# Antibody Fv design against an abalone phosphatase

The target was the phosphatidylglycerophosphatase and protein-tyrosine phosphatase 1-like protein from Haliotis, or possibly one domain of it.

Target sequence: MSMFAKIAFYPTVGYTLFMAQVSSRKYYNRINDTVVLGALPIKWILKELTAKESVTALVSVNENFELESLVPSKEDLRQRGIDQLQLPTVDYVGTPSQDNIRRAVDFITKYREKKETVYVHCKAGRTRSSTVVACYLMETYNYTPEQAVDFIKARRPHVWIREKQWNSIRTFYREIHKDPVSG

Starting Fv, numbered sequentially along each chain: VH: EVQLVESGGGLVQPGGSLRLSCAASGFTISDSIIHWVRQAPGKGLEWVAYIRPGAGLTSYADSVKGRFTISADTSKNTAYLQMNSLRAEDTAVYYCARMVFEESPDGLGSFVSYIAYWGQGTLVTVSS VL: DIQMTQSPSSLSASVGDRVTITCRASQSISNDLAWYQQKPGKAPKLLIYSASTLQSGVPSRFSGSRSGTDFTLTISSLQPEDFATYYCQQDYALPYTFGQGTKVEIK

The two are predicted to dock like this:
């Protein structure tokens, strides 16, 4: 599995960049005042995100190897004042853990309170990162899972929410609506 | 050596305008956040505005919103505070200050930030 | 806006005394609180950031702690150079806000 993900990595990044040039698919899309959702923030994309979308923080829902060469290092980001929350998540078969979703939602909320913009991403910006954004929308705006996913799809139509992601989103929904006395 | 030097303060009548400058050395303002903080005579500190030039972000306290404009000229490594429609209650020493970013001491990878470097201040007096 | 309520507004103390200053936030601000010292005619000086982390070069007699929305600056043994005004400041949410200040005076 790890070897498959490594072999497919560069072609997938290349495909995502290519489709952004030749189709209606965008490399990234703004979801609301706080969140931009998209693919891997390679150096010139990050420069664009900073200049045009005012991004000051990243939530990286990636395997560690995906961040090693094409994304500016943690130290480079620190020197530019761009924060980063790394939430290691296996591509193709994984979803973020419930603990990592909680960390991501809290991180995004802190930047909402600063009126700044967070870029939430994975490799292609379709599955792992969209799961996080759905959960953020549910907690922040009191959306149902279906409302949150529909809101995202209206802004980034090519997101791909599979059964594992739906299960993770619905689990988070139940946790934030858990009534301590009703069990 | 990190330094911030404010200038442009002085006496102005109500309704008037002033532009304060904050000349930075020892760091690049395009990679930083610059704040203006003011202190009325005998009073406490009040945050006024900030600019994050690299992200094109500004924010203002409600007391100055619509009257003050913060900006930066990265080629001169200088931040500015344009103060219009000045009122007597704007009388204060104005400090510019630099926020720094450090890896969190908890080791979990996120930043902490804090204002570490302050200029000497420049006095603005708004009086008839 | 987040209100930062600082107490006491002033205190008198002798050299060697333990001094405690409290700052309460009107909502949760995580650990996003800093403490500043200011002497007359001077710019503020950072003492503590992230509620409890001591700035480089600040003497170890200064410490900060948090309990919920209550934050405390403690000077374990007051020195002559510590007579000043102290401010807390939250940088959790815009607009950033300061406490009203606590003047520490010689008894």
């Amino acid at each position: 599995m790890s070897m498959f993900a490594k072999i497919a990595f560069y072609p997938t990044v290349g495909y995502t960049l290519f489709m952004a040039q030749v189709s209606s698919r965008k490399y990234y899309n703004r979801i609301n005042d706080t969140v931009v959702l998209g693919a891997l923030p390679i150096k010139w994309i990050l420069k664009e995100l900073t200049a045009k979308e005012s991004v000051t923080a990243l939530v990286s829902v990636n395997e560690n190897f995906e961040l090693e060469s094409l994304v500016p290092s943690k130290e480079d980001l620190r020197q530019r004042g761009i924060d980063q929350l790394q939430l290691p998540t296996v591509d193709y078969v994984g979803t973020p853990s419930q603990d990592n979703i909680r960390r991501a939602v809290d991180f995004i909320t802190k930047y909402r309170e600063k009126k700044e913009t967070v870029y939430v991403h994975c490799k292609a910006g379709r599955t792992r990162s969209s799961t996080v954004v759905a959960c953020y929308l549910m907690e922040t705006y009191n959306y149902t899972p279906e409302q949150a996913v529909d809101f995202i799809k209206a802004r980034r139509p090519h997101v791909w929410i599979r059964e594992k992601q739906w299960n993770s989103i619905r689990t988070f929904y139940r946790e934030i609506h858990k009534d301590p006395v009703s069990g | 050596e990190v330094q911030l030097v404010e200038s442009g303060g002085g006496l102005v009548q109500p309704g008037g305008s002033l532009r304060l400058s904050c000349a930075a050395s020892g760091f690049t303002i395009s990679d930083s956040i610059i704040h203006w903080v003011r202190q009325a005579p005998g009073k406490g500190l009040e945050w006024v505005a900030y600019i994050r030039p690299g992200a094109g972000l500004t924010s203002y306290a409600d007391s100055v919103k619509g009257r003050f404009t913060i900006s930066a000229d990265t080629s001169k490594n200088t931040a500015y505070l344009q103060m219009n429609s000045l009122r007597a209650e704007d009388t204060a020493v104005y400090y510019c200050a630099r926020m720094v970013f450090e890896e969190s001491p908890d080791g979990l990878g996120s930043f902490v930030s804090y204002i570490a470097y302050w200029g000497q201040g420049t006095l603005v007096t708004v009086s008839s | 806006d987040i209100q930062m309520t600082q107490s006491p507004s002033s205190l008198s103390a002798s050299v060697g005394d333990r001094v405690t200053i409290t700052c309460r936030a009107s909502q949760s601000i995580s650990n996003d609180l800093a403490w500043y010292q200011q002497k007359p005619g001077k710019a503020p000086k950072l003492l503590i950031y992230s509620a409890s982390t001591l700035q480089s070069g600040v003497p170890s007699r200064f410490s900060g702690s948090r309990s919920g929305t209550d934050f405390t600056l403690t000077i374990s043994s007051l020195q002559p150079e510590d007579f000043a005004t102290y401010y807390c400041q939250q940088d959790y949410a815009l607009p950033y806000t300061f406490g009203q200040g606590t003047k520490v005076e010689i008894k």

All structures and outcomes here were computed, and none came from a binding measurement.

## Round 1: heavy F111K

Heavy F111K, in CDR-H3, was computed to be strongly unfavorable. Phe111 had rested against target Arg78, Gly81, Ile82 and Asp83, with its backbone hydrogen-bonded to Asp83. With lysine, no reliable binding mode emerged, suggesting that a flexible, charged chain could not replace the flat ring on this patch.

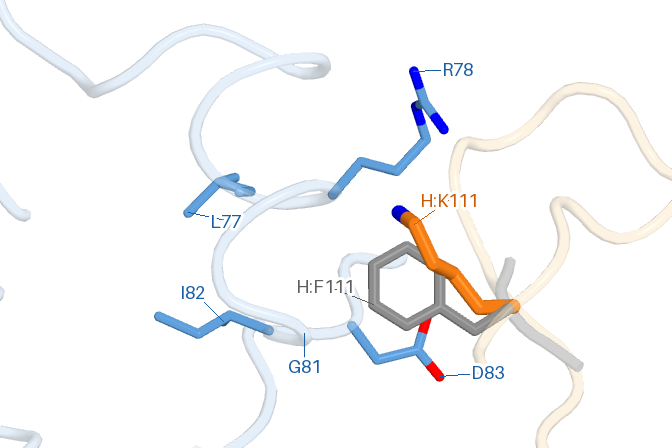
Heavy F111K near target Arg78, Gly81, Ile82 and Asp83, with the old side chain in gray, the new one in orange and target residues in blue. In every panel, a dashed line is a polar contact in that particular model; a bond that most other predictions lack is treated as absent in the text.

## Round 2: heavy Y114F

Heavy Y114F left the prediction essentially unchanged, and the starting design remained the running best. Neither ring made a lasting target contact from this CDR-H3 position, so the hydroxyl appeared dispensable. Elsewhere, heavy Phe111 traded contact with target Gly81 for Leu77.

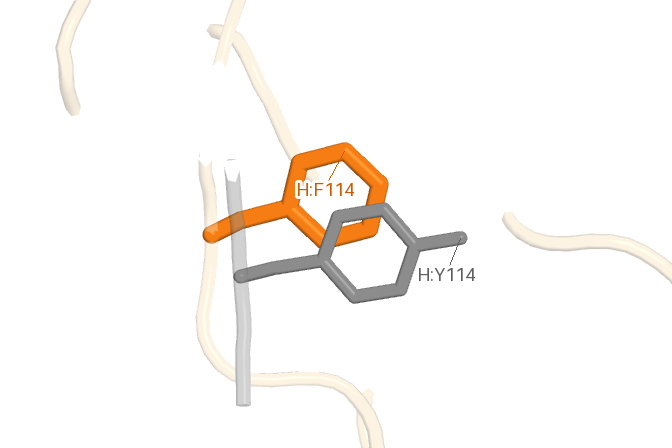
Heavy Y114F, with no target residue close enough to be drawn.

## Round 3: heavy G109Y

The calculation was indifferent to heavy G109Y, and the swap was not kept. This CDR-H3 residue bonded to target Lys74 through its backbone, which tyrosine did equally well, while the ring found no partner. Heavy Arg52 lost its salt bridge to target Glu116, and heavy Phe111 lost contact with target Gly81, without a clear net cost.

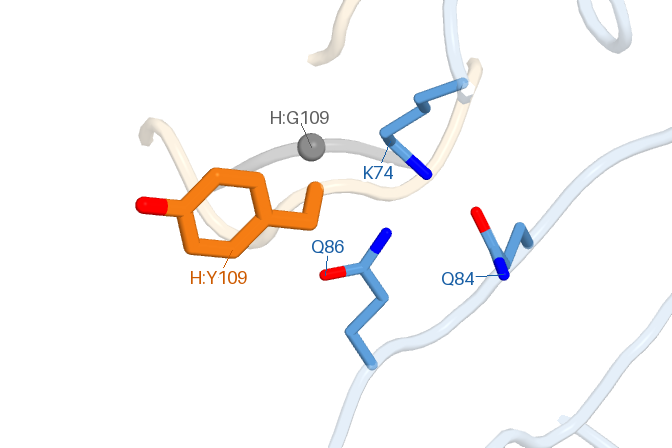
Heavy G109Y near target Lys74, Gln84 and Gln86.

## Round 4: heavy R52H and F101Q

Together, heavy R52H and F101Q produced a large predicted loss. In CDR-H2, Arg52 had lain against target Thr56, hydrogen-bonded to the Gly81 backbone and formed a salt bridge with Glu116. In CDR-H3, Phe101 had covered target Gly81. The variant could not be placed reliably on the target, and this round could not divide the blame between the swaps.

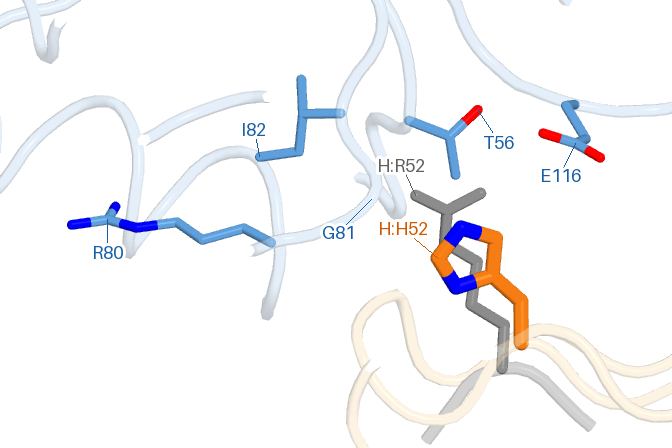
Heavy R52H near target Thr56, Gly81 and Glu116.

## Round 5: heavy F111W

Heavy F111W was computed to be about neutral and was not adopted. Tryptophan covered the same target residues as phenylalanine, kept the backbone hydrogen bond to target Asp83 and added one to Lys110. A larger aromatic ring apparently fitted here but offered no advantage.

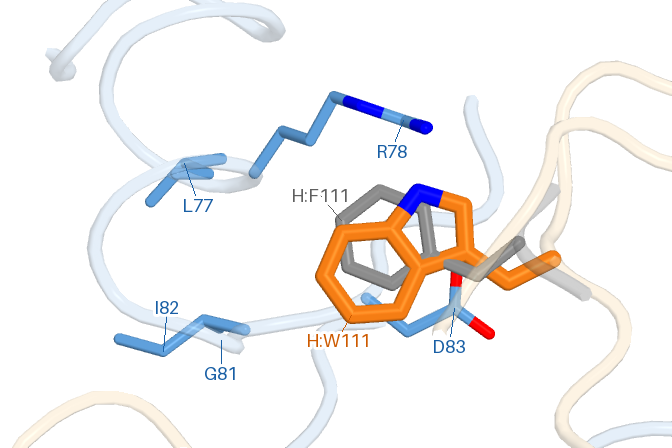
Heavy F111W near target Arg78, Gly81, Ile82 and Asp83.

## Round 6: heavy S110T and light D32R

With heavy S110T and light D32R, the modelled interface deteriorated sharply. Heavy Ser110 in CDR-H3 had only grazed target Lys74, Asp83, Gln84 and Phe107, and light Asp32 in CDR-L1 had no consistent partner. Even so, the variant had no dependable binding mode. Crowding by the added methyl group or the charge reversal could have been responsible, but the contacts did not settle it.

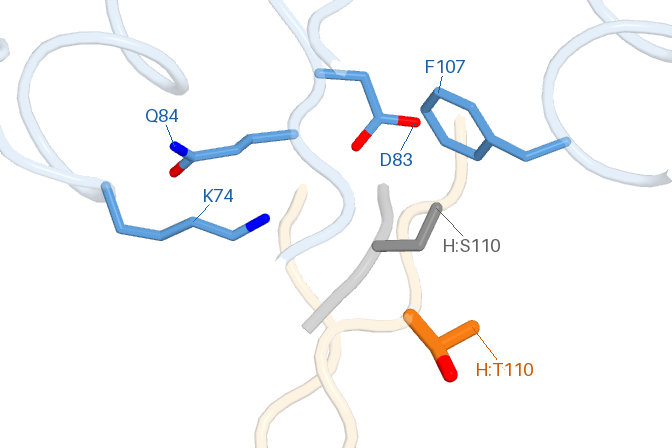
Heavy S110T, overlaid on the earlier design's pose, near target Lys74, Asp83, Gln84 and Phe107.

## Round 7: heavy V112E and light L94V

The pair heavy V112E and light L94V was favored by the calculation and became the running best. Heavy position 112, in CDR-H3, had no stable target contact before or after. In CDR-L3, light Val94 preserved leucine's main-chain hydrogen bond with target Glu113 and its contact with Lys114, though contact with Lys115 lapsed in this model.

Heavy Ser110 gained a hydrogen bond to target Lys110, and heavy Phe111 exchanged target Gly81 for Lys74. The benefit may have come from a resettling of CDR-H3, but neither swap could be credited alone.

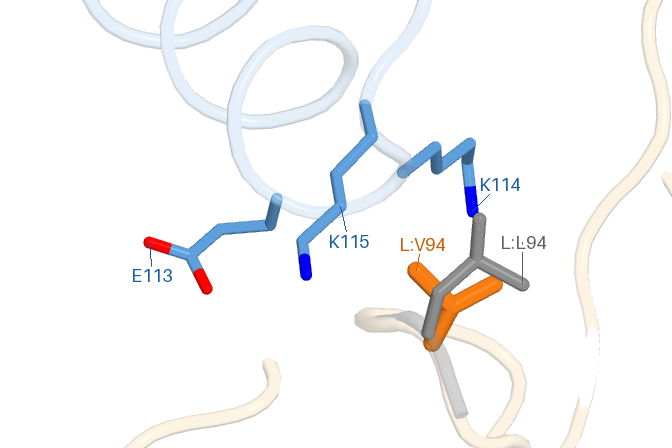
Light L94V near target Glu113, Lys114 and Lys115.

## Round 8: heavy R52Q

Heavy R52Q was strongly disfavored by the calculation. Arginine had linked the target Gly81 backbone to Glu116 while lying against Thr56, and with glutamine the complex had no well-defined arrangement. Like the histidine of round 4, glutamine is shorter and lacks a full positive charge, so the site probably required both the reach and the charge of arginine.

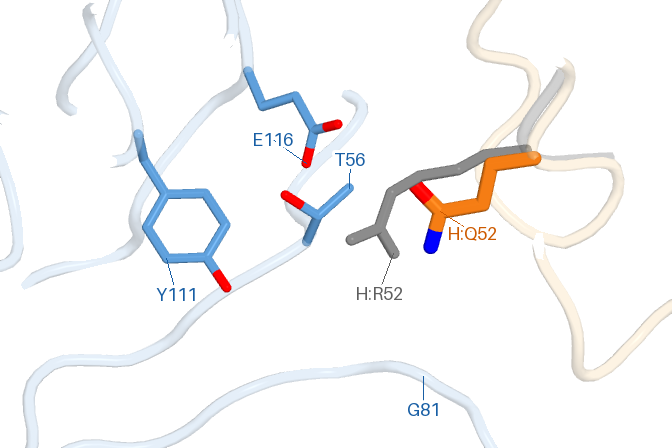
Heavy R52Q, overlaid on the earlier design's pose, near target Thr56, Gly81 and Glu116.

## Round 9: heavy F101I

A large predicted loss followed heavy F101I. Phe101 had covered target Gly81 and, in the running best, also bonded to target Arg78 through its backbone. Isoleucine yielded no trustworthy placement, so hydrophobicity alone seemed insufficient. Glycine leaves the main chain exposed, and a flat ring may lie on it better than either isoleucine or the glutamine of round 4.

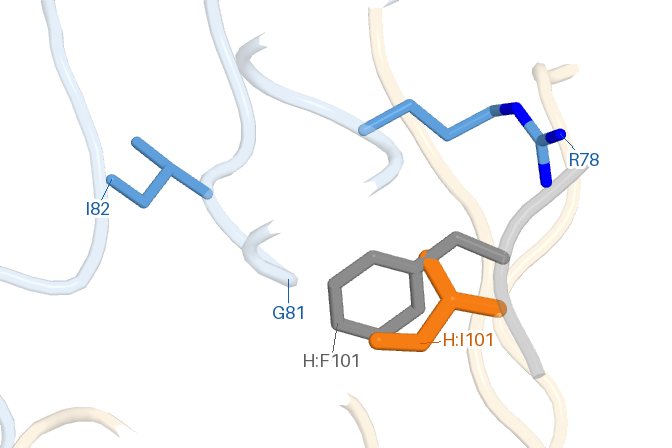
Heavy F101I near target Arg78, Gly81 and Ile82.

## Round 10: light A93I

Light A93I, in CDR-L3, was computed to be highly unfavorable. Isoleucine touched target Glu113 just as alanine had, so the local contact did not explain the result. Elsewhere, heavy Tyr50 lost its hydrogen bond to the target Lys114 backbone, heavy Arg52 its salt bridge to target Glu116, and heavy Ser110 its contact with target Phe107. The extra bulk may have shifted the whole Fv.

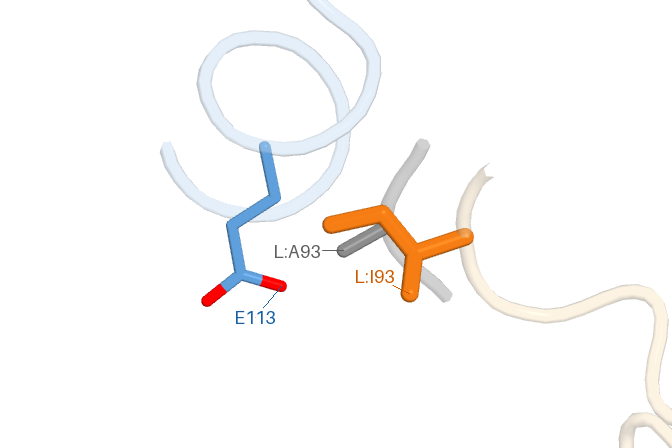
Light A93I beside target Glu113.

## Round 11: heavy F111W

When heavy F111W was applied to the newer running best, the modelled interface deteriorated. Tryptophan again added a backbone hydrogen bond to target Lys110 and reached Gly81, but it gave up phenylalanine's contact with Lys74. Heavy Asp31 also lost contact with target Arg80. The contrast with round 5 suggested that tolerance for the larger ring depended on the surrounding sequence.

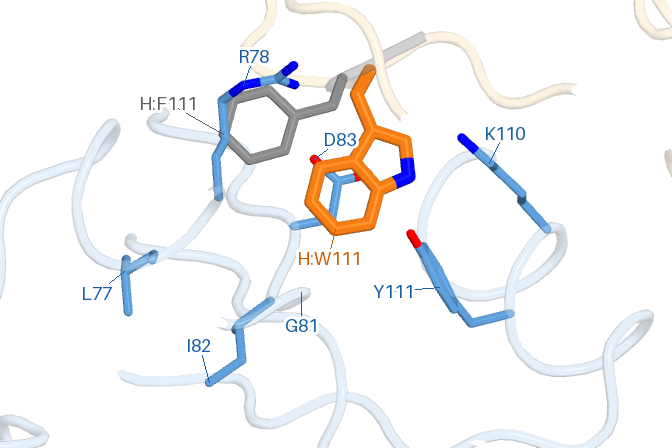
Heavy F111W near target Arg78, Gly81, Ile82, Asp83 and Lys110.

## Round 12: heavy F111R

The calculation heavily disfavored heavy F111R. Arginine formed a salt bridge with target Asp83 and a hydrogen bond to the Ile82 backbone, but it no longer lay against Lys74, Arg78 or Ile82. Heavy Phe101 also lost its hold on target Arg78 and Gly81. As with lysine, a positive side chain seemed ill suited to a patch lined by basic residues, and the new polar bonds did not compensate.

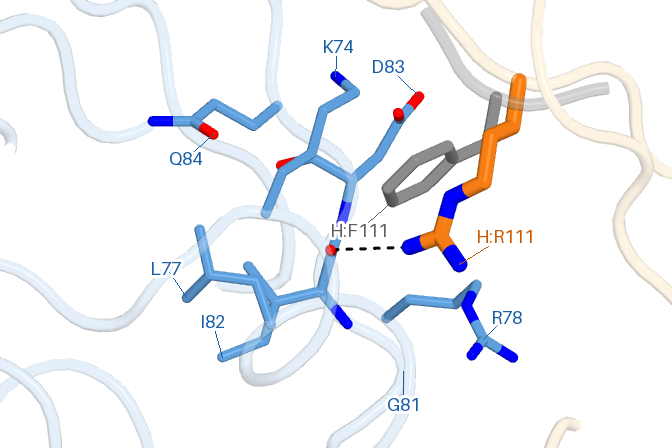
Heavy F111R near target Lys74, Arg78, Ile82 and Asp83.

## Round 13: heavy E103P

Heavy E103P brought a predicted gain and was carried forward. Glu103, in CDR-H3, had sat close to the like-charged target Glu75, whereas proline rested against target Arg78. Relief of repulsion and the new nonpolar contact probably both helped, and proline may also have stiffened the loop.

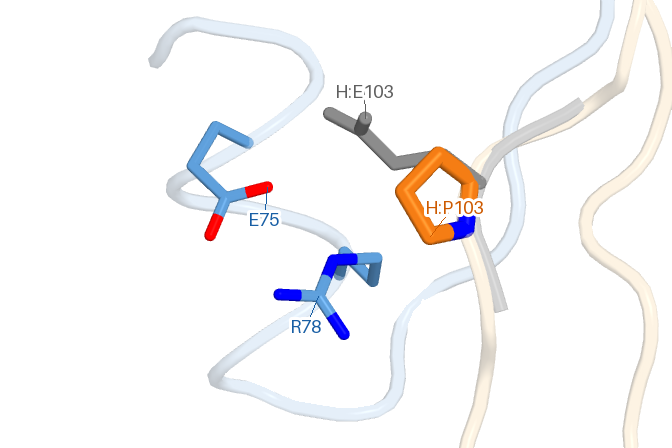
Heavy E103P near target Glu75 and Arg78.

## Round 14: heavy F111Y and light V94A

Combining heavy F111Y with light V94A was computed to be unfavorable. Heavy Tyr111 added a hydrogen bond to the target Gly81 backbone but lost contact with Lys74. Light Val94 had bonded to target Glu113 and, in the running best, touched Lys114 and Lys115, while alanine sustained none of these contacts. Light Tyr92 gained a hydrogen bond to target Glu113, and heavy Tyr50 lost its bond to the target Lys114 backbone. A loosened CDR-L3 was a plausible cause, although the swaps were not separated.

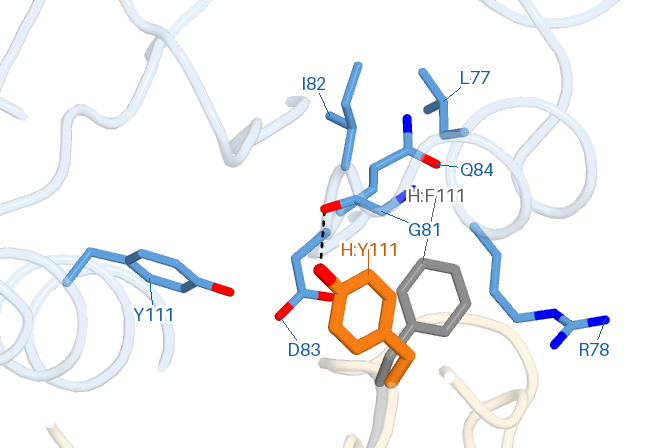
Heavy F111Y near target Arg78, Gly81, Ile82 and Asp83.

## Round 15: heavy Y50F

Heavy Y50F made no appreciable predicted difference, and tyrosine was retained. This CDR-H2 residue had hydrogen-bonded to target Glu116 and the Lys114 backbone, whereas phenylalanine simply leaned on Glu116. Those bonds may have been worth little more than the bonds to water they replaced.

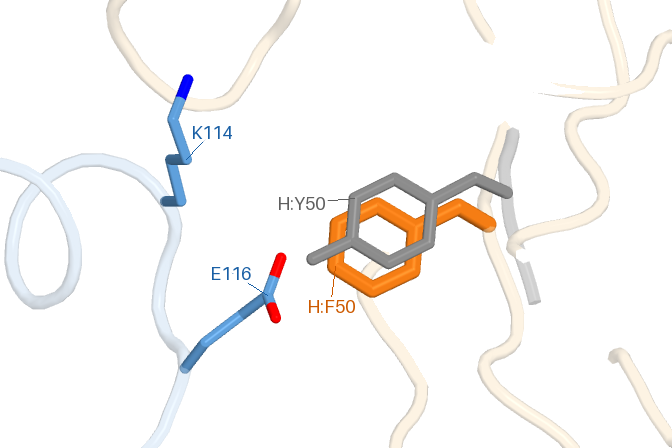
Heavy Y50F near target Lys114 and Glu116.

## Round 16: heavy G107P

The modelled interface improved with heavy G107P, which became the running best. Glycine and proline both merely brushed target Lys74, and the only new contact was between light Tyr92 and target Lys110. Direct contacts therefore explained little, but proline may have restricted CDR-H3 to a shape suited to the target.

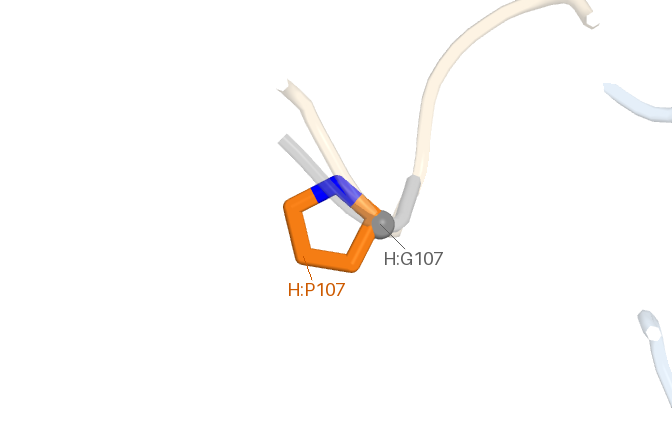
Heavy G107P, with no target residue close enough to be drawn.

## The best design

The best design carried heavy E103P, G107P and V112E with light L94V. It showed a large predicted gain over the start, and its interface was modelled with confidence.

Final sequence: VH: EVQLVESGGGLVQPGGSLRLSCAASGFTISDSIIHWVRQAPGKGLEWVAYIRPGAGLTSYADSVKGRFTISADTSKNTAYLQMNSLRAEDTAVYYCARMVFEPSPDPLGSFESYIAYWGQGTLVTVSS VL: DIQMTQSPSSLSASVGDRVTITCRASQSISNDLAWYQQKPGKAPKLLIYSASTLQSGVPSRFSGSRSGTDFTLTISSLQPEDFATYYCQQDYAVPYTFGQGTKVEIK

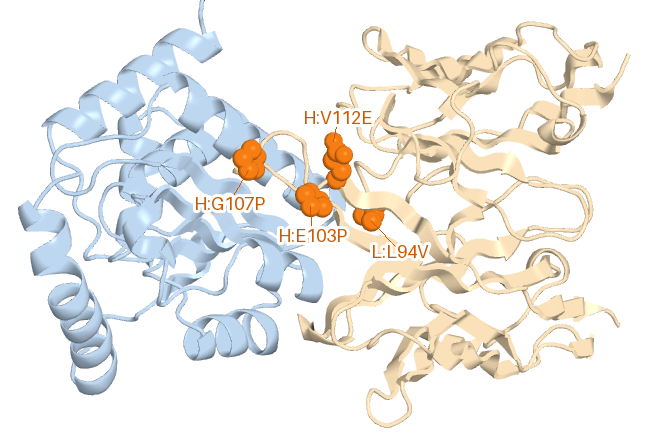
The whole final complex, with the target in pale blue, the binder in pale orange and the side chains that differ from the start as orange spheres.

## What the predictions favored

The predictions favored an interface built on the heavy-chain residues surrounding target Gly81. Heavy position 52 called for arginine, spanning the target Gly81 backbone and Glu116. Heavy positions 101 and 111 called for flat, nonpolar rings along the target surface from Lys74 to Asp83, and nothing tried surpassed phenylalanine at either. In the same loop, proline was preferred at heavy 103 and 107.

On the light chain, CDR-L3 held target Glu113 and Lys114 largely through backbone hydrogen bonds. Small alanine suited light 93, and valine or leucine preserved the contacts at light 94. The hydroxyls of heavy Tyr50 and Tyr114 mattered little, as did adding a ring at heavy 109.

The calculations argued against a shorter, neutral residue at heavy 52, loss of the ring at heavy 101, positive charge at heavy 111, bulk at light 93 and an acidic side chain beside target Glu75. Extra hydrogen bonds or salt bridges did not by themselves bring a predicted gain.